Biochemist: What is the target, and where does the binder sit?

Structural biologist: It is a DUF1659 domain-containing protein from Viridibacillus, possibly just one domain of it. The site spans a helix, a strand and the loop between them. Every structure and binding outcome here comes from computation rather than measurement.

Biochemist: The target sequence is: MATFNFSNATLRLSFVVGTNDKGEPVEKKKTYNNIKKGVQVESLVTVSNVIAGLTGNTMSKVEFNELQEVLSN

The starting nanobody is: EVQLVESGGGLVQPGRSLTLSCAASGFTISGSMLGWYRQAPGKQRELVAAILDLAEIYADSVKGRFTISRDNAKNSIYLQMNSLRPEDTALYYCAIFRRIGPGRPAGDHRVYWGQGTQVTVSS

Structure prediction before any mutation:
Amino acid sequence: MATFNFSNATLRLSFVVGTNDKGEPVEKKKTYNNIKKGVQVESLVTVSNVIAGLTGNTMSKVEFNELQEVLSN
Amino acid sequence: EVQLVESGGGLVQPGRSLTLSCAASGFTISGSMLGWYRQAPGKQRELVAAILDLAEIYADSVKGRFTISRDNAKNSIYLQMNSLRPEDTALYYCAIFRRIGPGRPAGDHRVYWGQGTQVTVSS
Repeated sequence: MATFNFSNATLRLSFVVGTNDKGEPVEKKKTYNNIKKGVQVESLVTVSNVIAGLTGNTMSKVEFNELQEVLSN
Repeated sequence: EVQLVESGGGLVQPGRSLTLSCAASGFTISGSMLGWYRQAPGKQRELVAAILDLAEIYADSVKGRFTISRDNAKNSIYLQMNSLRPEDTALYYCAIFRRIGPGRPAGDHRVYWGQGTQVTVSS
């Protein structure tokens, strides 16, 4: 019997920090690596919004990535 | 009224450890996003660490060396600082981010700051 085992999770925020010579948005990404198993999505929304509110930059995307190990018995 | 009192700062040699504490009164911290910020002379205040639920956030400069924690029973927030470096020298503030109603996501929080506790790492 095989199972998934939580390995780690990350939260990546994308911010618009300017425009390029063609008028297109320039984005920067910030990744946070200490997200524990079982985190509530509402908590991720709150953390992201609080962080964004302190920067003055427009947040364009919030991404949650969870890595799981595949274990065989 | 909400009050935050930081303690545990001081003068230490590089490589040593300190534990900062922040006692909150007038507000129960459970359910709120909590953080530690620092400000060195002539620089902007920067996020050091924050915690909400199972999310712990650390600045890249302190990742692996600092740990944020909370004790809801004591209504207190902690920052364990290991392997201190001279560049960690700053005034350290604890913060509580209190959500105010169901408004727009950004800017929907009131931030309560303490007075700060000084950490000086001197070679």

Numbering runs sequentially along each chain. In the first trial, how does E56R fare against the starting design?

Structural biologist: Far worse, in the prediction. Binder Glu56, in CDR2, makes a salt bridge with target Lys36 and a backbone hydrogen bond with target Asn34. With arginine, no reliable pose emerges, perhaps because two positive charges would meet.

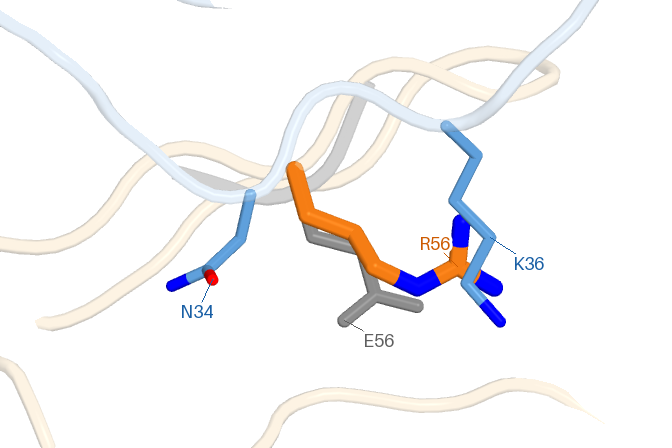
E56R beside target Asn34 and Lys36, with the old side chain gray, the new one orange and target residues blue. Here and below, any dashes link polar atoms that lie close in one sampled model; the text counts only contacts that most of the models share.

Biochemist: Suppose we swap in H109Y. Is that an upgrade?

Structural biologist: More of a wash, as modelled. Binder His109, in CDR3, rests against Val50 on the target helix. Tyrosine keeps that contact and adds packing and a hydrogen bond with target Thr46, to no clear benefit.

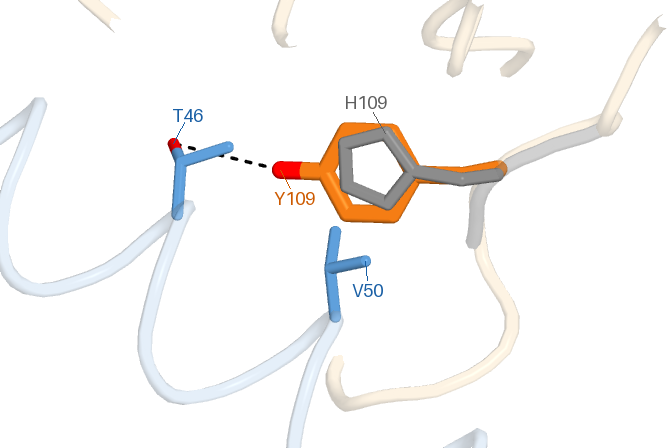
H109Y with target Thr46 and Val50.

Biochemist: How would P105L change the interaction?

Structural biologist: It is predicted to change little. At this CDR3 position, proline and leucine both only graze target Asn49. Binder Arg104 gains contacts with target Glu42, Val45 and Thr46, while binder Asp53 loses its hydrogen bond to target Gln40.

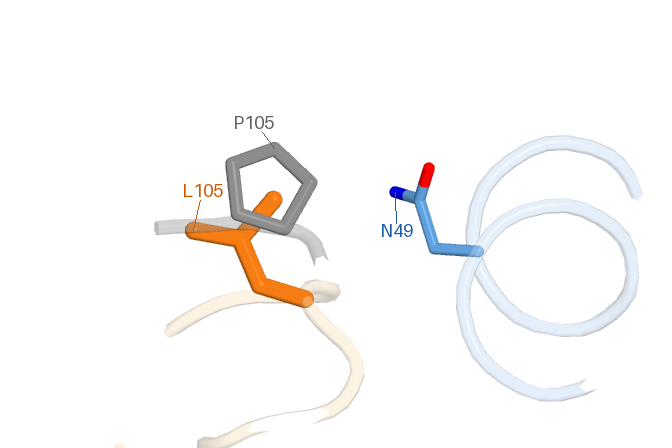
P105L with target Asn49.

Biochemist: How would binding shift with E56A?

Structural biologist: It is expected to weaken greatly. Alanine cannot form the salt bridge to target Lys36, and the binder has no dependable placement. A methyl group may be too short to engage that lysine at all.

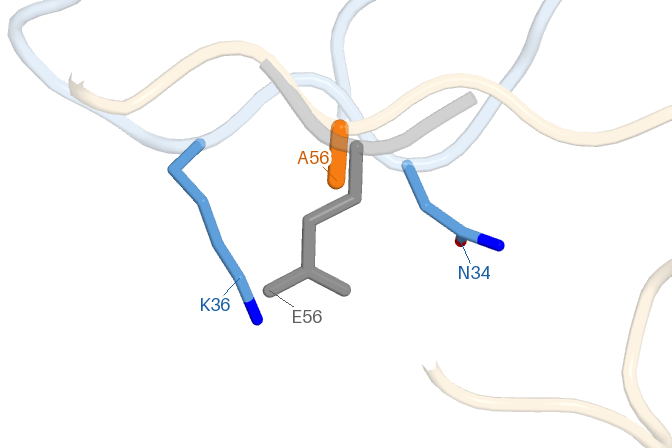
E56A with target Asn34 and Lys36.

Biochemist: How does M33E compare with the best design so far?

Structural biologist: It is predicted to fare worse. Binder Met33, in CDR1, lies against target Val47 and Val50, whereas glutamate yields no trustworthy pose. Burying a charge against these valines is probably costly.

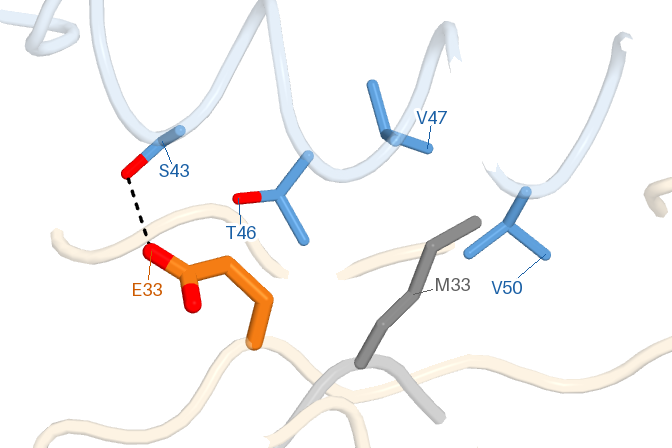
M33E with target Ser43, Thr46, Val47 and Val50.

Biochemist: Would H109F be an upgrade?

Structural biologist: No, the prediction is about level. Phenylalanine leans on target Val50 as histidine does, suggesting that this contact needs no polar group on the ring.

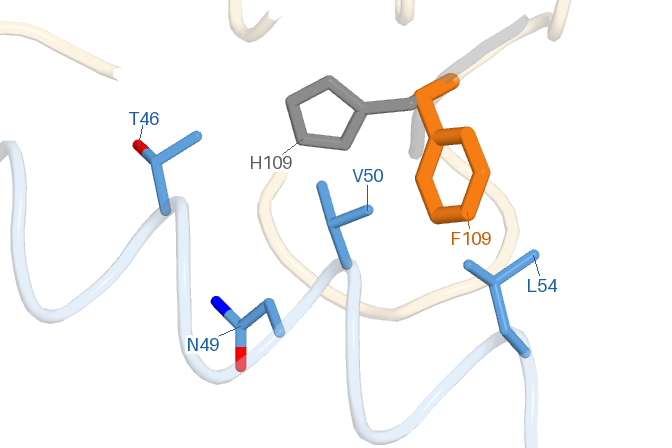
H109F with target Thr46, Asn49, Val50 and Leu54.

Biochemist: What would D53H do to the interaction?

Structural biologist: Little, by the prediction. Binder Asp53, in CDR2, hydrogen-bonds to target Ser43 and the Gln40 backbone, while histidine only brushes Ser43. Binder Asp60 also loses its salt bridge to target Lys30, but binder Leu47 meets target Tyr32 and Ile51, which may compensate.

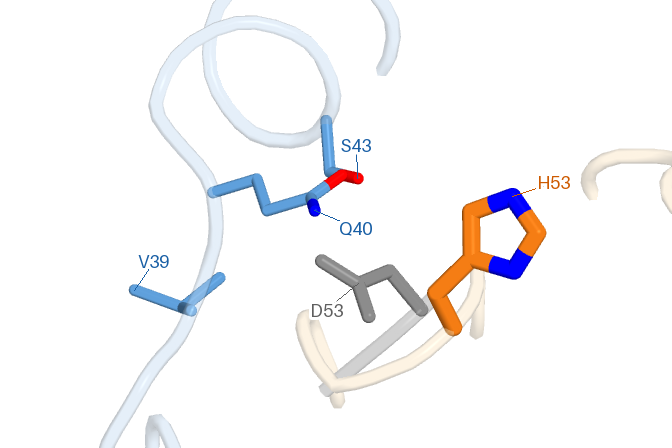
D53H with target Val39, Gln40 and Ser43.

Biochemist: How would binding shift if the binder took on L54F?

Structural biologist: Predicted binding falls sharply. Binder Leu54, in CDR2, nestles against Lys36, Gly38 and Val39 of the target loop and pairs its backbone with that of Lys36. Phenylalanine leaves the pose uncertain, possibly because its ring fits this loop poorly.

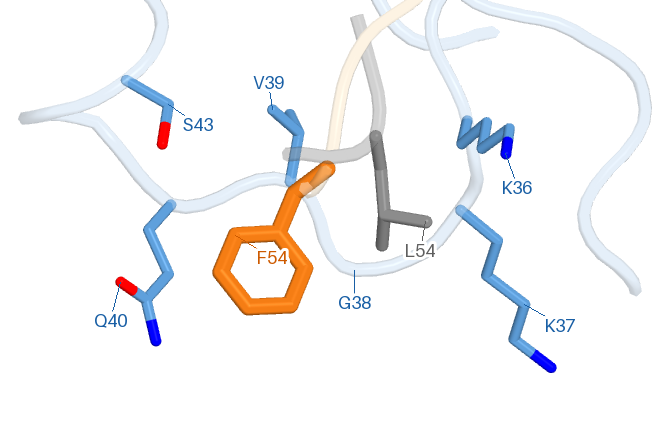
L54F with target Lys36, Lys37, Gly38 and Val39.

Biochemist: And how does E56H fare?

Structural biologist: About equally, as computed, so the starting design stays. Histidine gives up the salt bridge and the backbone bond to target Asn34, yet lies against target Lys36. A negative charge therefore seems dispensable if the side chain can still sit comfortably against the lysine.

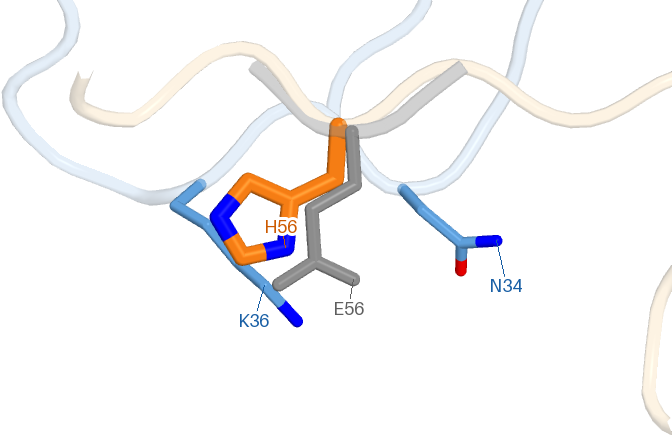
E56H with target Asn34 and Lys36.

Biochemist: Suppose I57L goes in. Is that an upgrade?

Structural biologist: Yes, a predicted upgrade, and it becomes the best design so far. Binder Ile57, in CDR2, touches target Tyr32, Val47 and Ile51, a hydrophobic patch between strand and helix. Leucine keeps the first two, while binder Leu47, Glu56 and Lys63 gain contacts with target Tyr32, Asn34 and Asn33, respectively. Moving the side chain's branch outward may let these neighbours settle closer.

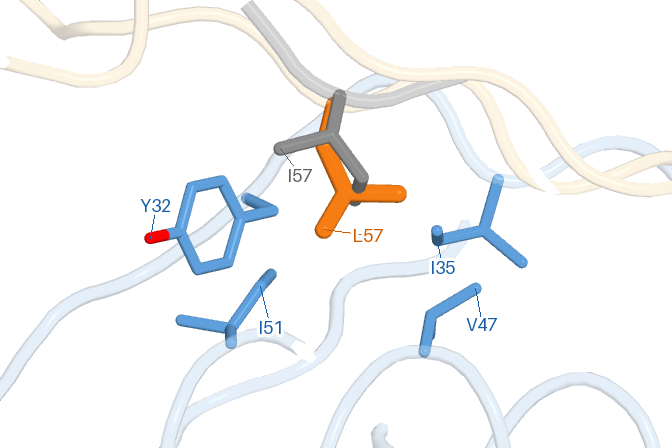
I57L with target Tyr32, Ile35, Val47 and Ile51.

Biochemist: On that background, how would L54V change the interaction?

Structural biologist: It would weaken it greatly, according to the model, with no convincing pose. Valine is shorter than leucine and branches nearer the backbone, so it may fail to fill the space along target Lys36, Gly38 and Val39. Taken with phenylalanine, this suggests that hydrophobicity alone is not enough.

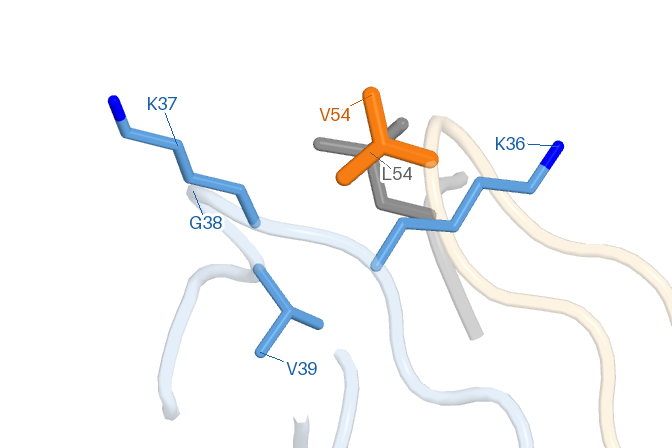
L54V with target Lys36, Lys37, Gly38 and Val39.

Biochemist: How would binding shift with P105G?

Structural biologist: It is predicted to strengthen, and the substitution is kept. Proline here has no lasting target contact, and glycine merely skims target Asn49. Elsewhere, binder Tyr58 and Asp60 gain hydrogen bonds to target Asn33 and binder Arg104 reaches target Glu42, though binder Glu56 loses its bonds to target Asn34. Since leucine makes little difference on the starting background, glycine's flexibility may be what helps.

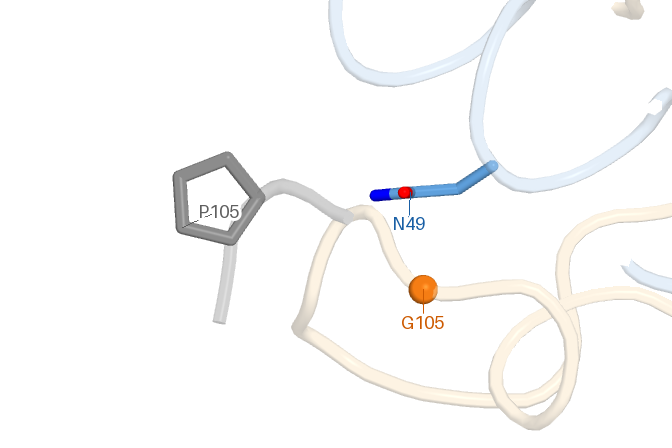
P105G with target Asn49, the old binder overlaid on the new pose.

Biochemist: How does A55F fare against the best design so far, now I57L+P105G?

Structural biologist: Far worse, in the model. Binder Ala55, in CDR2, lightly touches target Val39, Ser43, Leu44 and Val47. Phenylalanine presses against target Ile35, Val39, Leu44 and Val47, but binder Leu54 loses its packing with target Lys36 and Gly38. The ring may wedge its neighbour away from the loop.

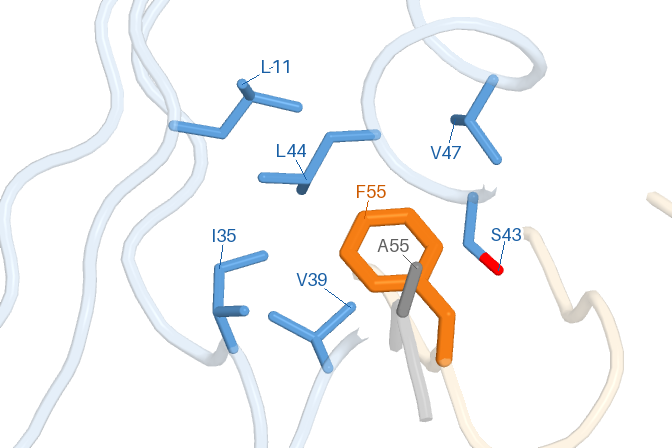
A55F with target Leu11, Ile35, Val39, Ser43, Leu44 and Val47.

Biochemist: Would swapping in Y58I be an upgrade?

Structural biologist: Yes, a large predicted upgrade, and it carries forward. Binder Tyr58, in CDR2, pairs its backbone with target Asn33 and rests on target Asn34. Isoleucine does both and adds another hydrogen bond to Asn33. Binder Glu56 also gains a backbone bond with target Ile35, although binder Asp53 loses its bond to target Ser43. Isoleucine favors an extended backbone, which plausibly improves pairing along the target strand.

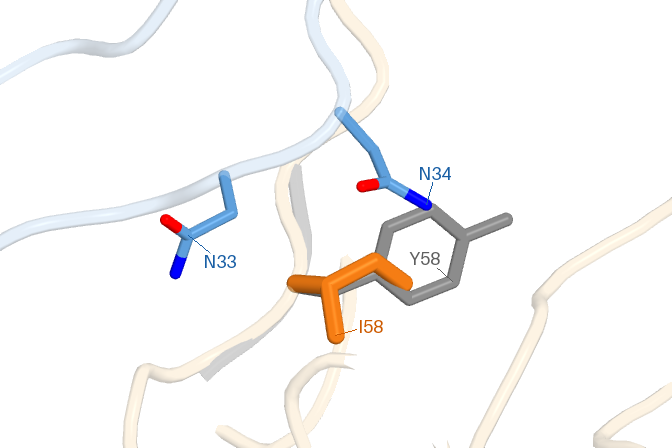
Y58I with target Asn33 and Asn34.

Biochemist: How would F97M change the interaction?

Structural biologist: It is expected to weaken it. Binder Phe97, in CDR3, covers target Val50 and Leu54. Methionine instead meets target Val47 and Val50, and the pose shifts, moving binder Met33 off those valines toward target Ser43 and Thr46. The ring may hold the binder in register along the helix.

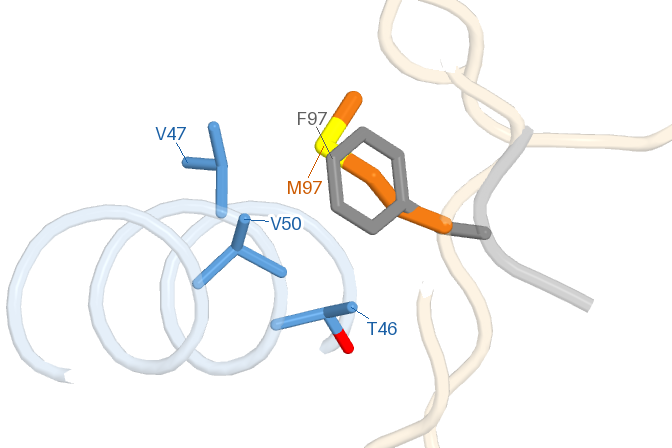
F97M with target Thr46, Val47 and Val50, the old binder overlaid on the new pose.

Biochemist: How would binding respond to V111Y?

Structural biologist: Modelled binding drops steeply. Binder Val111, in CDR3, makes no consistent target contact, and tyrosine scarcely reaches target Val50. Meanwhile, binder Arg104 loses target Val45 and Asn49, and binder His109 loses Val50. The larger side chain may disturb the shape of CDR3.

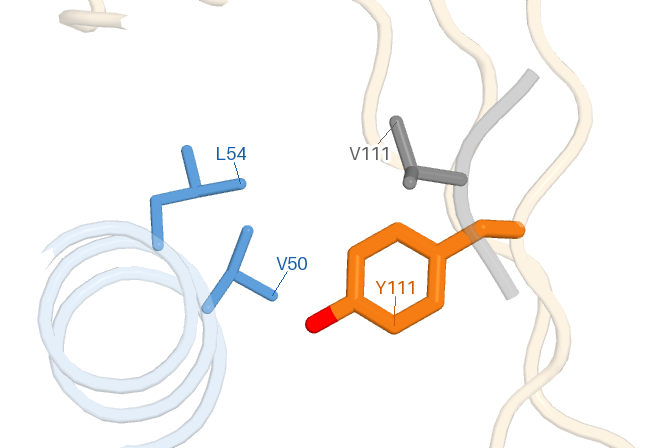
V111Y with target Val50 and Leu54.

Biochemist: How does L57Y compare with the best design so far?

Structural biologist: It is predicted to fare far worse. Binder Leu57 fits against target Tyr32 and Val47, but tyrosine gives no reliable complex. A patch that accepts isoleucine and leucine probably lacks room for a ring with a polar tip.

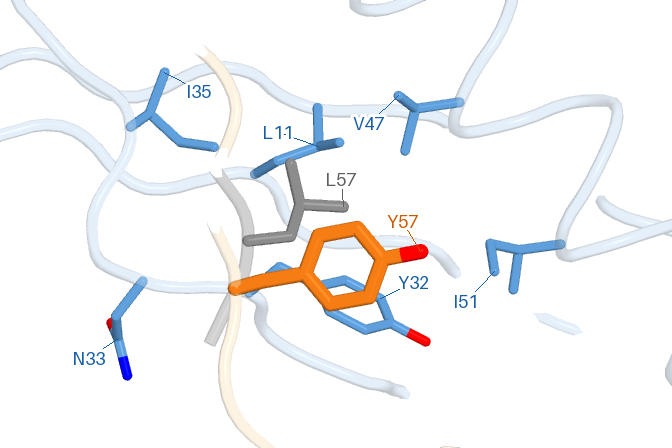
L57Y with target Leu11, Tyr32, Asn33, Ile35, Val47 and Ile51.

Biochemist: Which variant ranks best overall?

Structural biologist: I57L+Y58I+P105G, which is predicted to bind far better than the start and has a confidently modelled interface. Its sequence is: EVQLVESGGGLVQPGRSLTLSCAASGFTISGSMLGWYRQAPGKQRELVAAILDLAELIADSVKGRFTISRDNAKNSIYLQMNSLRPEDTALYYCAIFRRIGPGRGAGDHRVYWGQGTQVTVSS

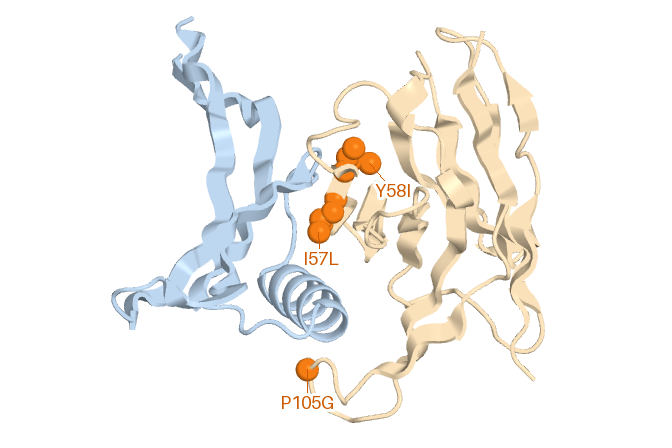
The final complex, with the target pale blue, the binder pale orange and the side chains of I57L+Y58I+P105G as orange spheres.

Biochemist: So what does this target want from a binder?

Structural biologist: The predictions favor a CDR2 that pairs its backbone with the target strand and loop, supported by well-fitted side chains. On the binder, that means leucine at 54 and 57, a small alanine at 55, isoleucine at 58, and glutamate or histidine at 56 beside target Lys36. Over the target helix they favor hydrophobic cover from binder Met33 and Phe97, with a flexible Gly105 nearby, while binder position 109 accepts histidine, tyrosine or phenylalanine.

They argue against the bulky aromatics tried at binder positions 54, 55, 57 and 111, and against valine at 54, arginine or alanine at 56, glutamate at 33 and methionine at 97. Added contacts seem to offer little when they displace the neighbours that hold the interface together.